# Editing a minibinder against the bacterial regulator MarR

The surface that this binder covers on MarR, the bacterial multiple antibiotic resistance protein, is one face of a helix together with the strands and loops beside it. It offers acidic side chains, an aromatic ring, small nonpolar patches and backbone groups available for hydrogen bonding.

Target sequence: MQALSDLIIEFYEKLSSWEVSVVTESGLTLPQMHTIEILGGNNLIKMKDLATKMGITTGTLTVMIDNLEKRGLVERVPNPNDRRSYVIRLTDAGFEHYAQHSAFHLNLVRDCTAEFTPEDVEKFSALLKEFVRHI

Starting minibinder, 94 residues: SKEEEEYKKELEEALAKLLARAEELIAKIEAVKESEDIDEEKLKRLEAKYMIVFRLIARVIHRLMNIAAGLPVPPKKNGKYPIQDLTEENLKNQ

The target helix presents D92, F95, E96, A99, Q100 and A103, while R89, L90 and T91 lead into it and N43 and L44 lie in a neighboring loop. The binder meets this surface mainly with its second helix. All structures and outcomes described here are computed, and none is measured in the laboratory. Each candidate is made from the best design so far and judged against it.

## Candidate 1: I61W and H62Y

In the binder's second helix, I61 rests on target F95, while H62 touches target T91 and F95 and hydrogen bonds to D92 and the L90 backbone. Enlarging both is predicted to be strongly deleterious. No reliable binding geometry emerges, perhaps because the bigger rings crowd the site, though neither edit can be blamed individually.

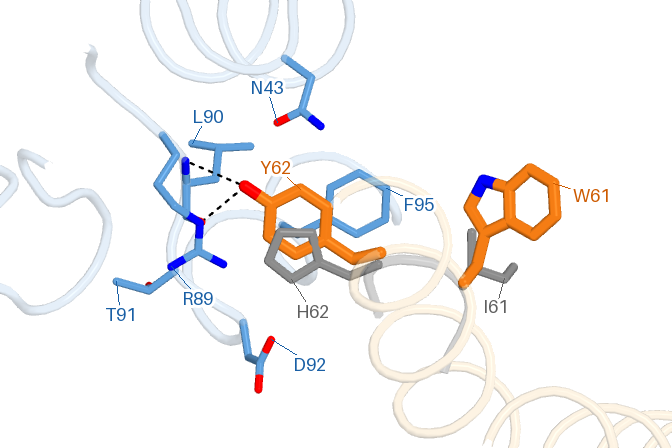
H62Y and I61W, with old side chains in gray, new ones in orange, and target N43, R89, L90, T91, D92 and F95 in blue. The close-ups each come from a single predicted structure, whose polar contacts are dashed; some don't hold up in repeat predictions, and the text doesn't count them.

## Candidate 2: A58L

Leucine replaces binder A58, a second-helix residue lying against target E96. The edit is expected to reduce affinity, and the binder's placement becomes uncertain. The two helices probably approach too closely here to admit a branched side chain.

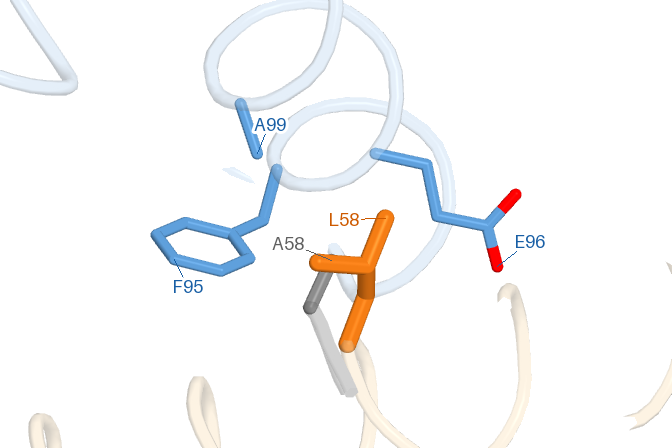
A58L beside target F95, E96 and A99.

## Candidate 3: M65N and L91F

Binder M65, in the second helix, contacts target F95, whereas binder L91 sits in a loop with no lasting target contact. Together the edits are predicted to be beneficial, and both are carried forward. N65 only grazes target N43 and F95, and F91 finds no steady partner, so the contacts do not explain the gain.

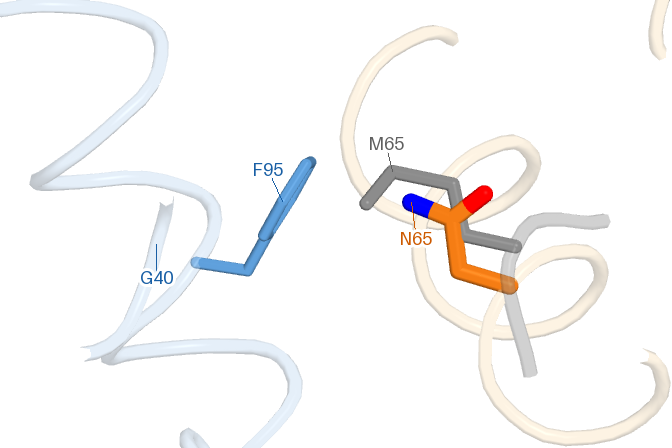
M65N with target G40 and F95.

## Candidate 4: A58M

Binder A58, now touching target F95 as well as E96, becomes methionine. This is predicted to be very harmful, and no dependable complex is modelled. Methionine is flexible and unbranched, which suggests that the difficulty at this position is volume more than shape.

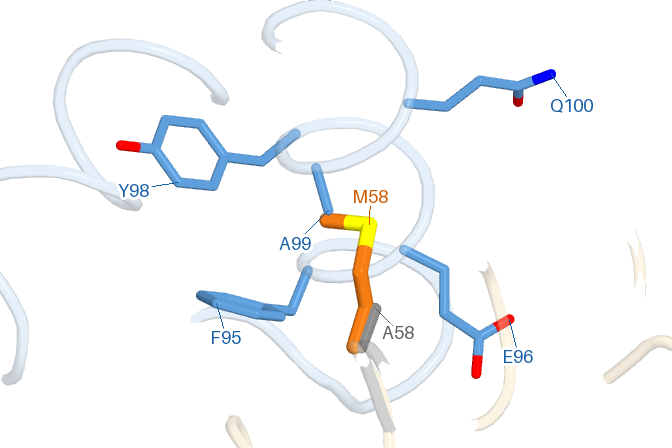
A58M laid onto the earlier design's pose, near target F95, E96, Y98, A99 and Q100.

## Candidate 5: F54V and L71M

The ring of binder F54, in the second helix, covers target A99, Q100 and A103, and the binder's loop residue L71 meets target L44 and R89. The paired edits are expected to reduce affinity sharply. The binder has no well-defined position. Valine may be too short to cover the patch, although the loop edit could also contribute.

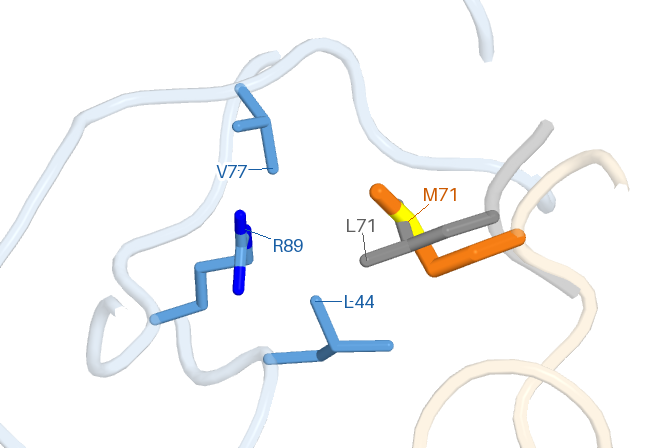
L71M among target L44, V77 and R89.

## Candidate 6: R55N and H62I

In the second helix, binder R55 forms a salt bridge with target E96. Binder H62 at this stage hydrogen bonds to target R89 and the L90 backbone and touches T91 and F95. Replacing both is predicted to be highly deleterious, leaving the docking unresolved. Asparagine lacks the charge and isoleucine lacks side-chain hydrogen bonds, so either loss could be responsible.

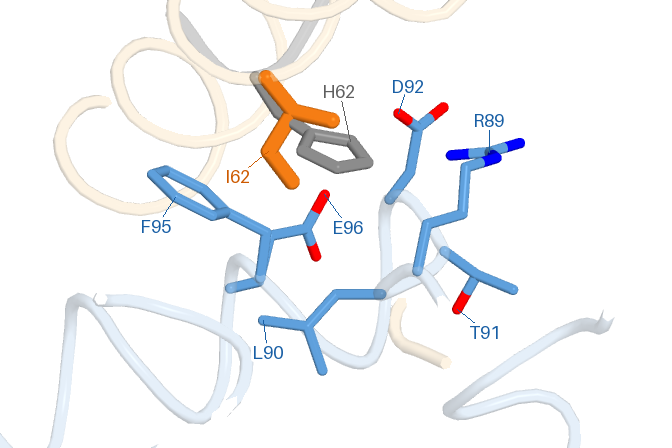
H62I laid onto the earlier design's pose, with target R89, L90, T91, D92, F95 and E96.

## Candidate 7: H62N

Binder H62, with the same contacts to target R89, L90, T91 and F95, becomes asparagine. The edit is expected to enhance affinity and is kept. N62 hydrogen bonds to the target backbone at L90 and T91 and to D92, while still touching F95. A compact amide that both donates and accepts hydrogen bonds appears to fit this polar niche better than a ring does.

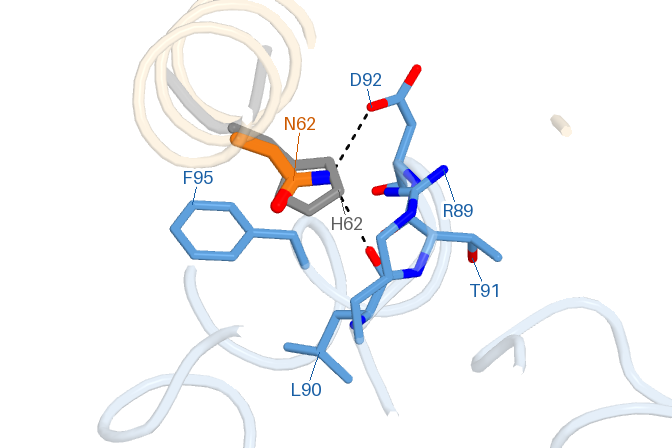
H62N facing target R89, L90, T91, D92 and F95.

## Candidate 8: A58G and A69I

Two alanines of the binder's second helix change: A58, against target F95 and E96, and A69, against target L44. The combination is predicted to be severely harmful, with no trustworthy arrangement of the chains. Glycine removes a packing methyl group and tends to loosen helices, while isoleucine may crowd L44. The two effects cannot be separated here.

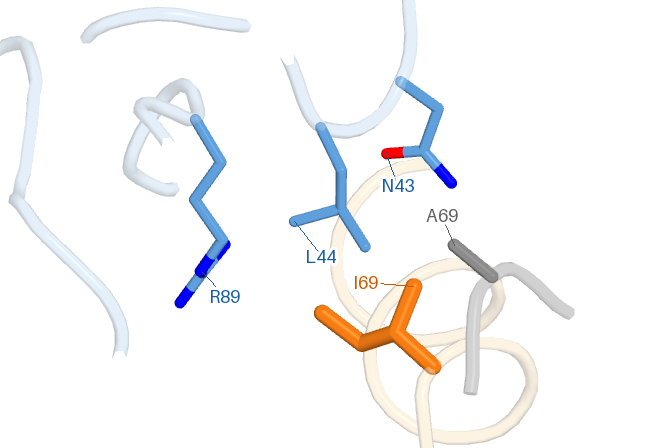
A69I near target N43, L44 and R89.

## Candidate 9: I38K

Lysine replaces binder I38, a loop residue without a steady target contact. The edit is predicted to be neutral and is not retained. K38 does not engage the target either, which probably explains why the added charge matters so little.

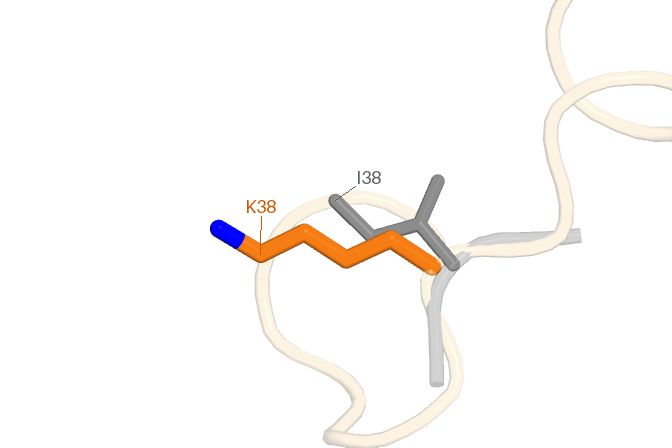
I38K, with no target residue close enough to be drawn.

## Candidate 10: E10L and I67V

Neither binder E10, in the first helix, nor I67, in the second, touches the target consistently. Editing both is predicted to be helpful, and this becomes the best design so far. The new residues also lack lasting contacts, so the interface offers no explanation. An effect on the binder's own fold is possible, from either edit or both.

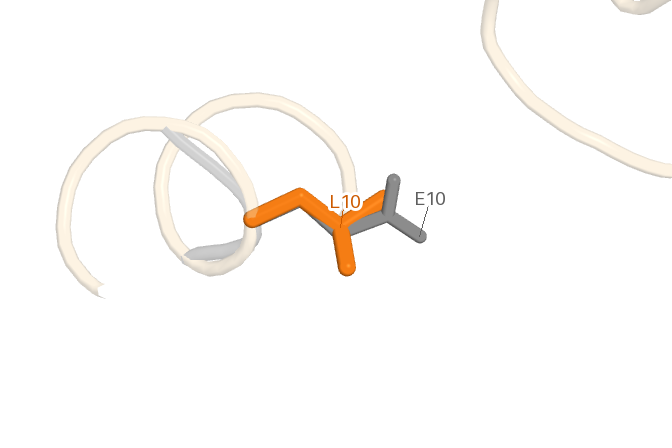
E10L, with no target residue near enough to appear.

## Candidate 11: R59A

Binder R59 reaches from the second helix across target D92 and E96, forming a salt bridge with the latter. Trimming it to alanine is expected to reduce affinity greatly. The binder can no longer be placed with confidence, plausibly because both the charge pairing and the packing of the long side chain are gone.

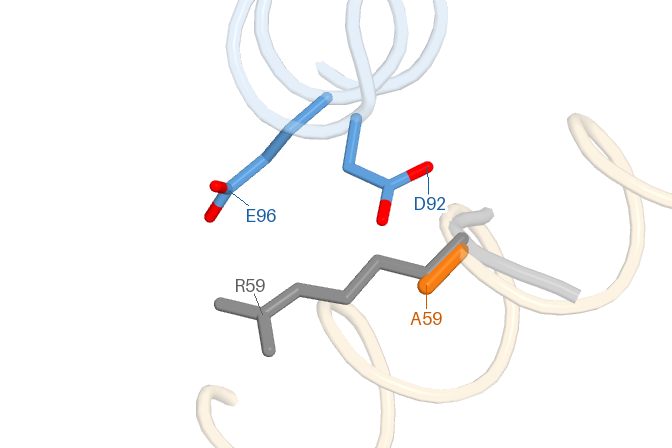
R59A opposite target D92 and E96.

## Candidate 12: N65M

Binder N65, whose backbone now hydrogen bonds to target N43, returns to the original methionine. The reversal is predicted to be deleterious. M65 lies against target N43 and F95, but the hydrogen bond is absent. Since binder F91 stays in place, this comparison supports asparagine in its own right, perhaps because it lets the backbone settle closer to N43.

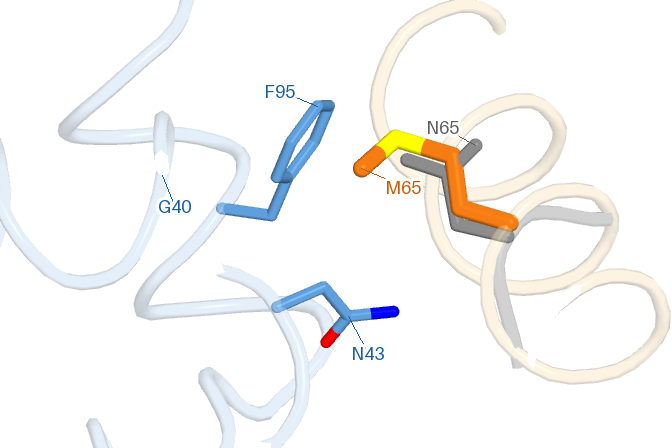
N65M with target G40, N43 and F95.

## Candidate 13: A58L and L71V

Binder A58, against target F95 and E96, grows to leucine, while binder L71, against target L44, shrinks to valine. The pair is predicted to be very harmful and yields no convincing binding mode. Crowding at position 58 would agree with the earlier result for A58L alone, and a shorter reach at position 71 may add to the cost.

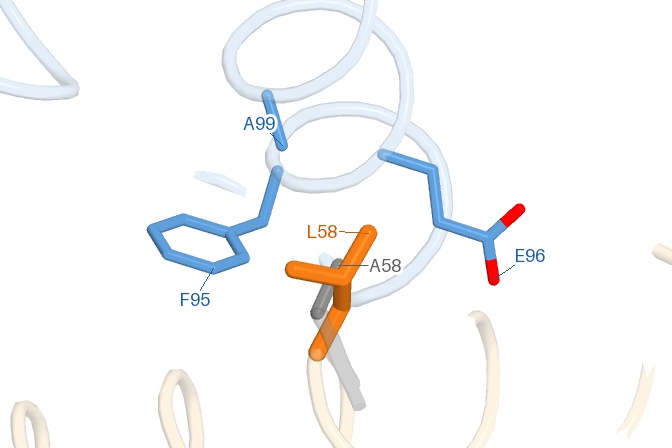
A58L next to target F95, E96 and A99.

## Candidate 14: F54A

This edit removes the ring with which binder F54 covers target A99, Q100 and A103. It is expected to reduce affinity. A54 makes no stable contact with the target. The small target alanines probably leave a shallow surface that takes a large side chain to reach, consistent with the candidate containing F54V.

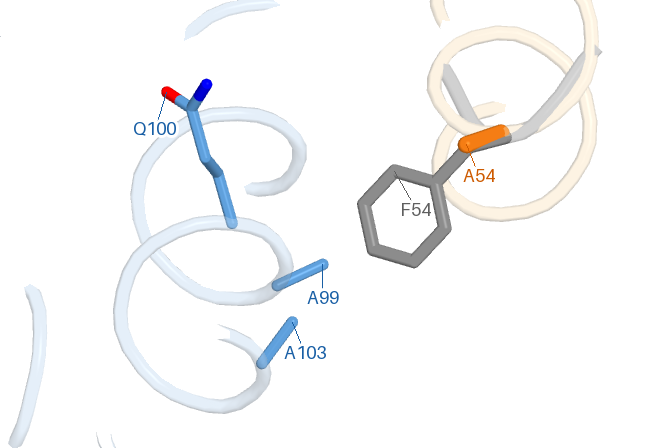
F54A across from target A99, Q100 and A103.

## Candidate 15: A69L

Binder A69, which touches target L44, becomes leucine. The edit is predicted to be harmful. L69 contacts both N43 and L44 of the target, but binder N65 loses its backbone hydrogen bond to N43, and binder N66 loses its contact with target R89. The added bulk seems to wedge the neighboring part of the helix away.

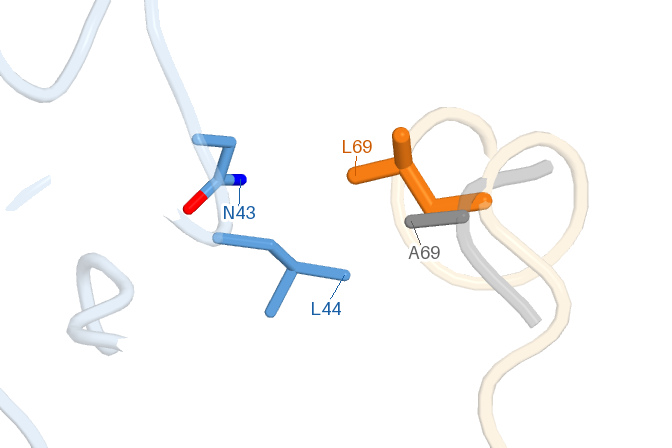
A69L beside target N43 and L44.

## Candidate 16: N66G

Glycine replaces binder N66, a second-helix residue that leans on target R89. This is predicted to be beneficial and is carried forward. G66 only brushes target N43 and R89, but binder N62 gains hydrogen bonds to R89 through both backbone and side chain. Removing a side chain may give the arginine room to reach a better partner, outweighing the usual cost of glycine in a helix.

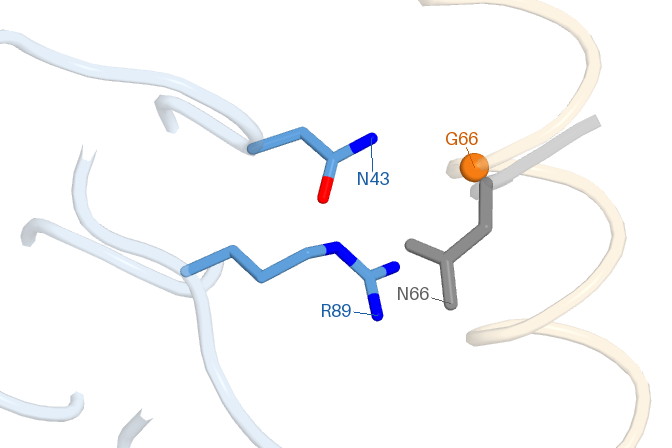
N66G near target N43 and R89.

## Candidate 17: A58W and A69H

Aromatic residues replace binder A58, against target F95 and E96, and binder A69, against target L44. The edits are expected to reduce affinity substantially, and no clear bound structure results. Both positions have resisted enlargement on their own, so crowding at either or both is likely.

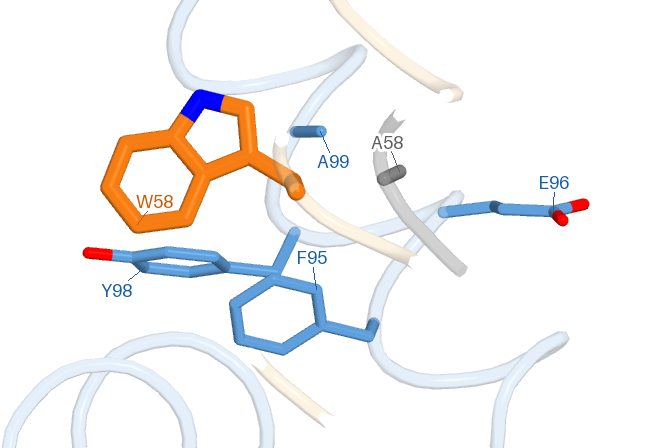
A58W with target F95, E96, Y98 and A99.

## Candidate 18: R59E

This edit reverses the charge of binder R59, which lies over target D92 and pairs with E96. It is predicted to be strongly deleterious. The binder adopts a different pose, in which E59 has no persistent target contact. Repulsion from the acidic patch is plausible, although R59A suggests that losing the arginine is already costly.

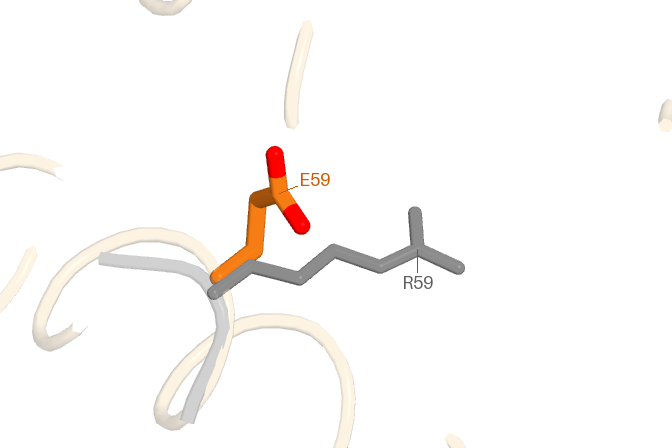
R59E, with the old binder laid onto the candidate's pose and no target residue close enough to be drawn.

## The resulting design

Candidate 16 is the overall best and is predicted to be far better than the starting design. It carries E10L, H62N, M65N, N66G, I67V and L91F.

Final sequence: SKEEEEYKKLLEEALAKLLARAEELIAKIEAVKESEDIDEEKLKRLEAKYMIVFRLIARVINRLNGVAAGLPVPPKKNGKYPIQDLTEENFKNQ

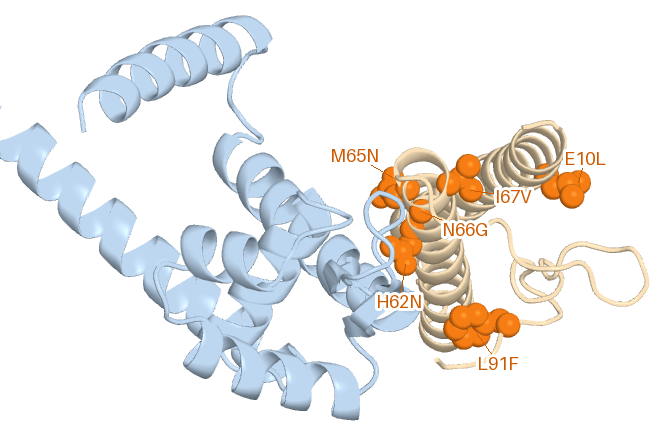
The whole final complex, with the target in pale blue, the binder in pale orange and side chains that differ from the start as orange spheres.

## What this MarR surface wants from a binder

The predictions favor a closely fitting helix with positive charges facing the target's acidic patch. Binder R55 and R59 pair with target E96, and binder R63 with target D92. The evidence is clearest for R59, where both removing and reversing the charge are predicted to be very harmful.

For packing, the favored pattern is a large aromatic residue at binder position 54, over target A99, Q100 and A103, with alanine at the tight positions 58 and 69. Binder I61 and L71 add nonpolar contacts to target F95 and L44 respectively, though neither is edited alone.

Along the target's strand and loop, the predictions favor small or polar binder residues: asparagine at 62 to hydrogen bond with the target stretch from R89 to D92, asparagine at 65 beside target N43, and glycine at 66, apparently to leave room for target R89. They argue against bulk at 58 or 69, a small residue at 54, and extra packing that comes at the expense of nearby hydrogen bonds.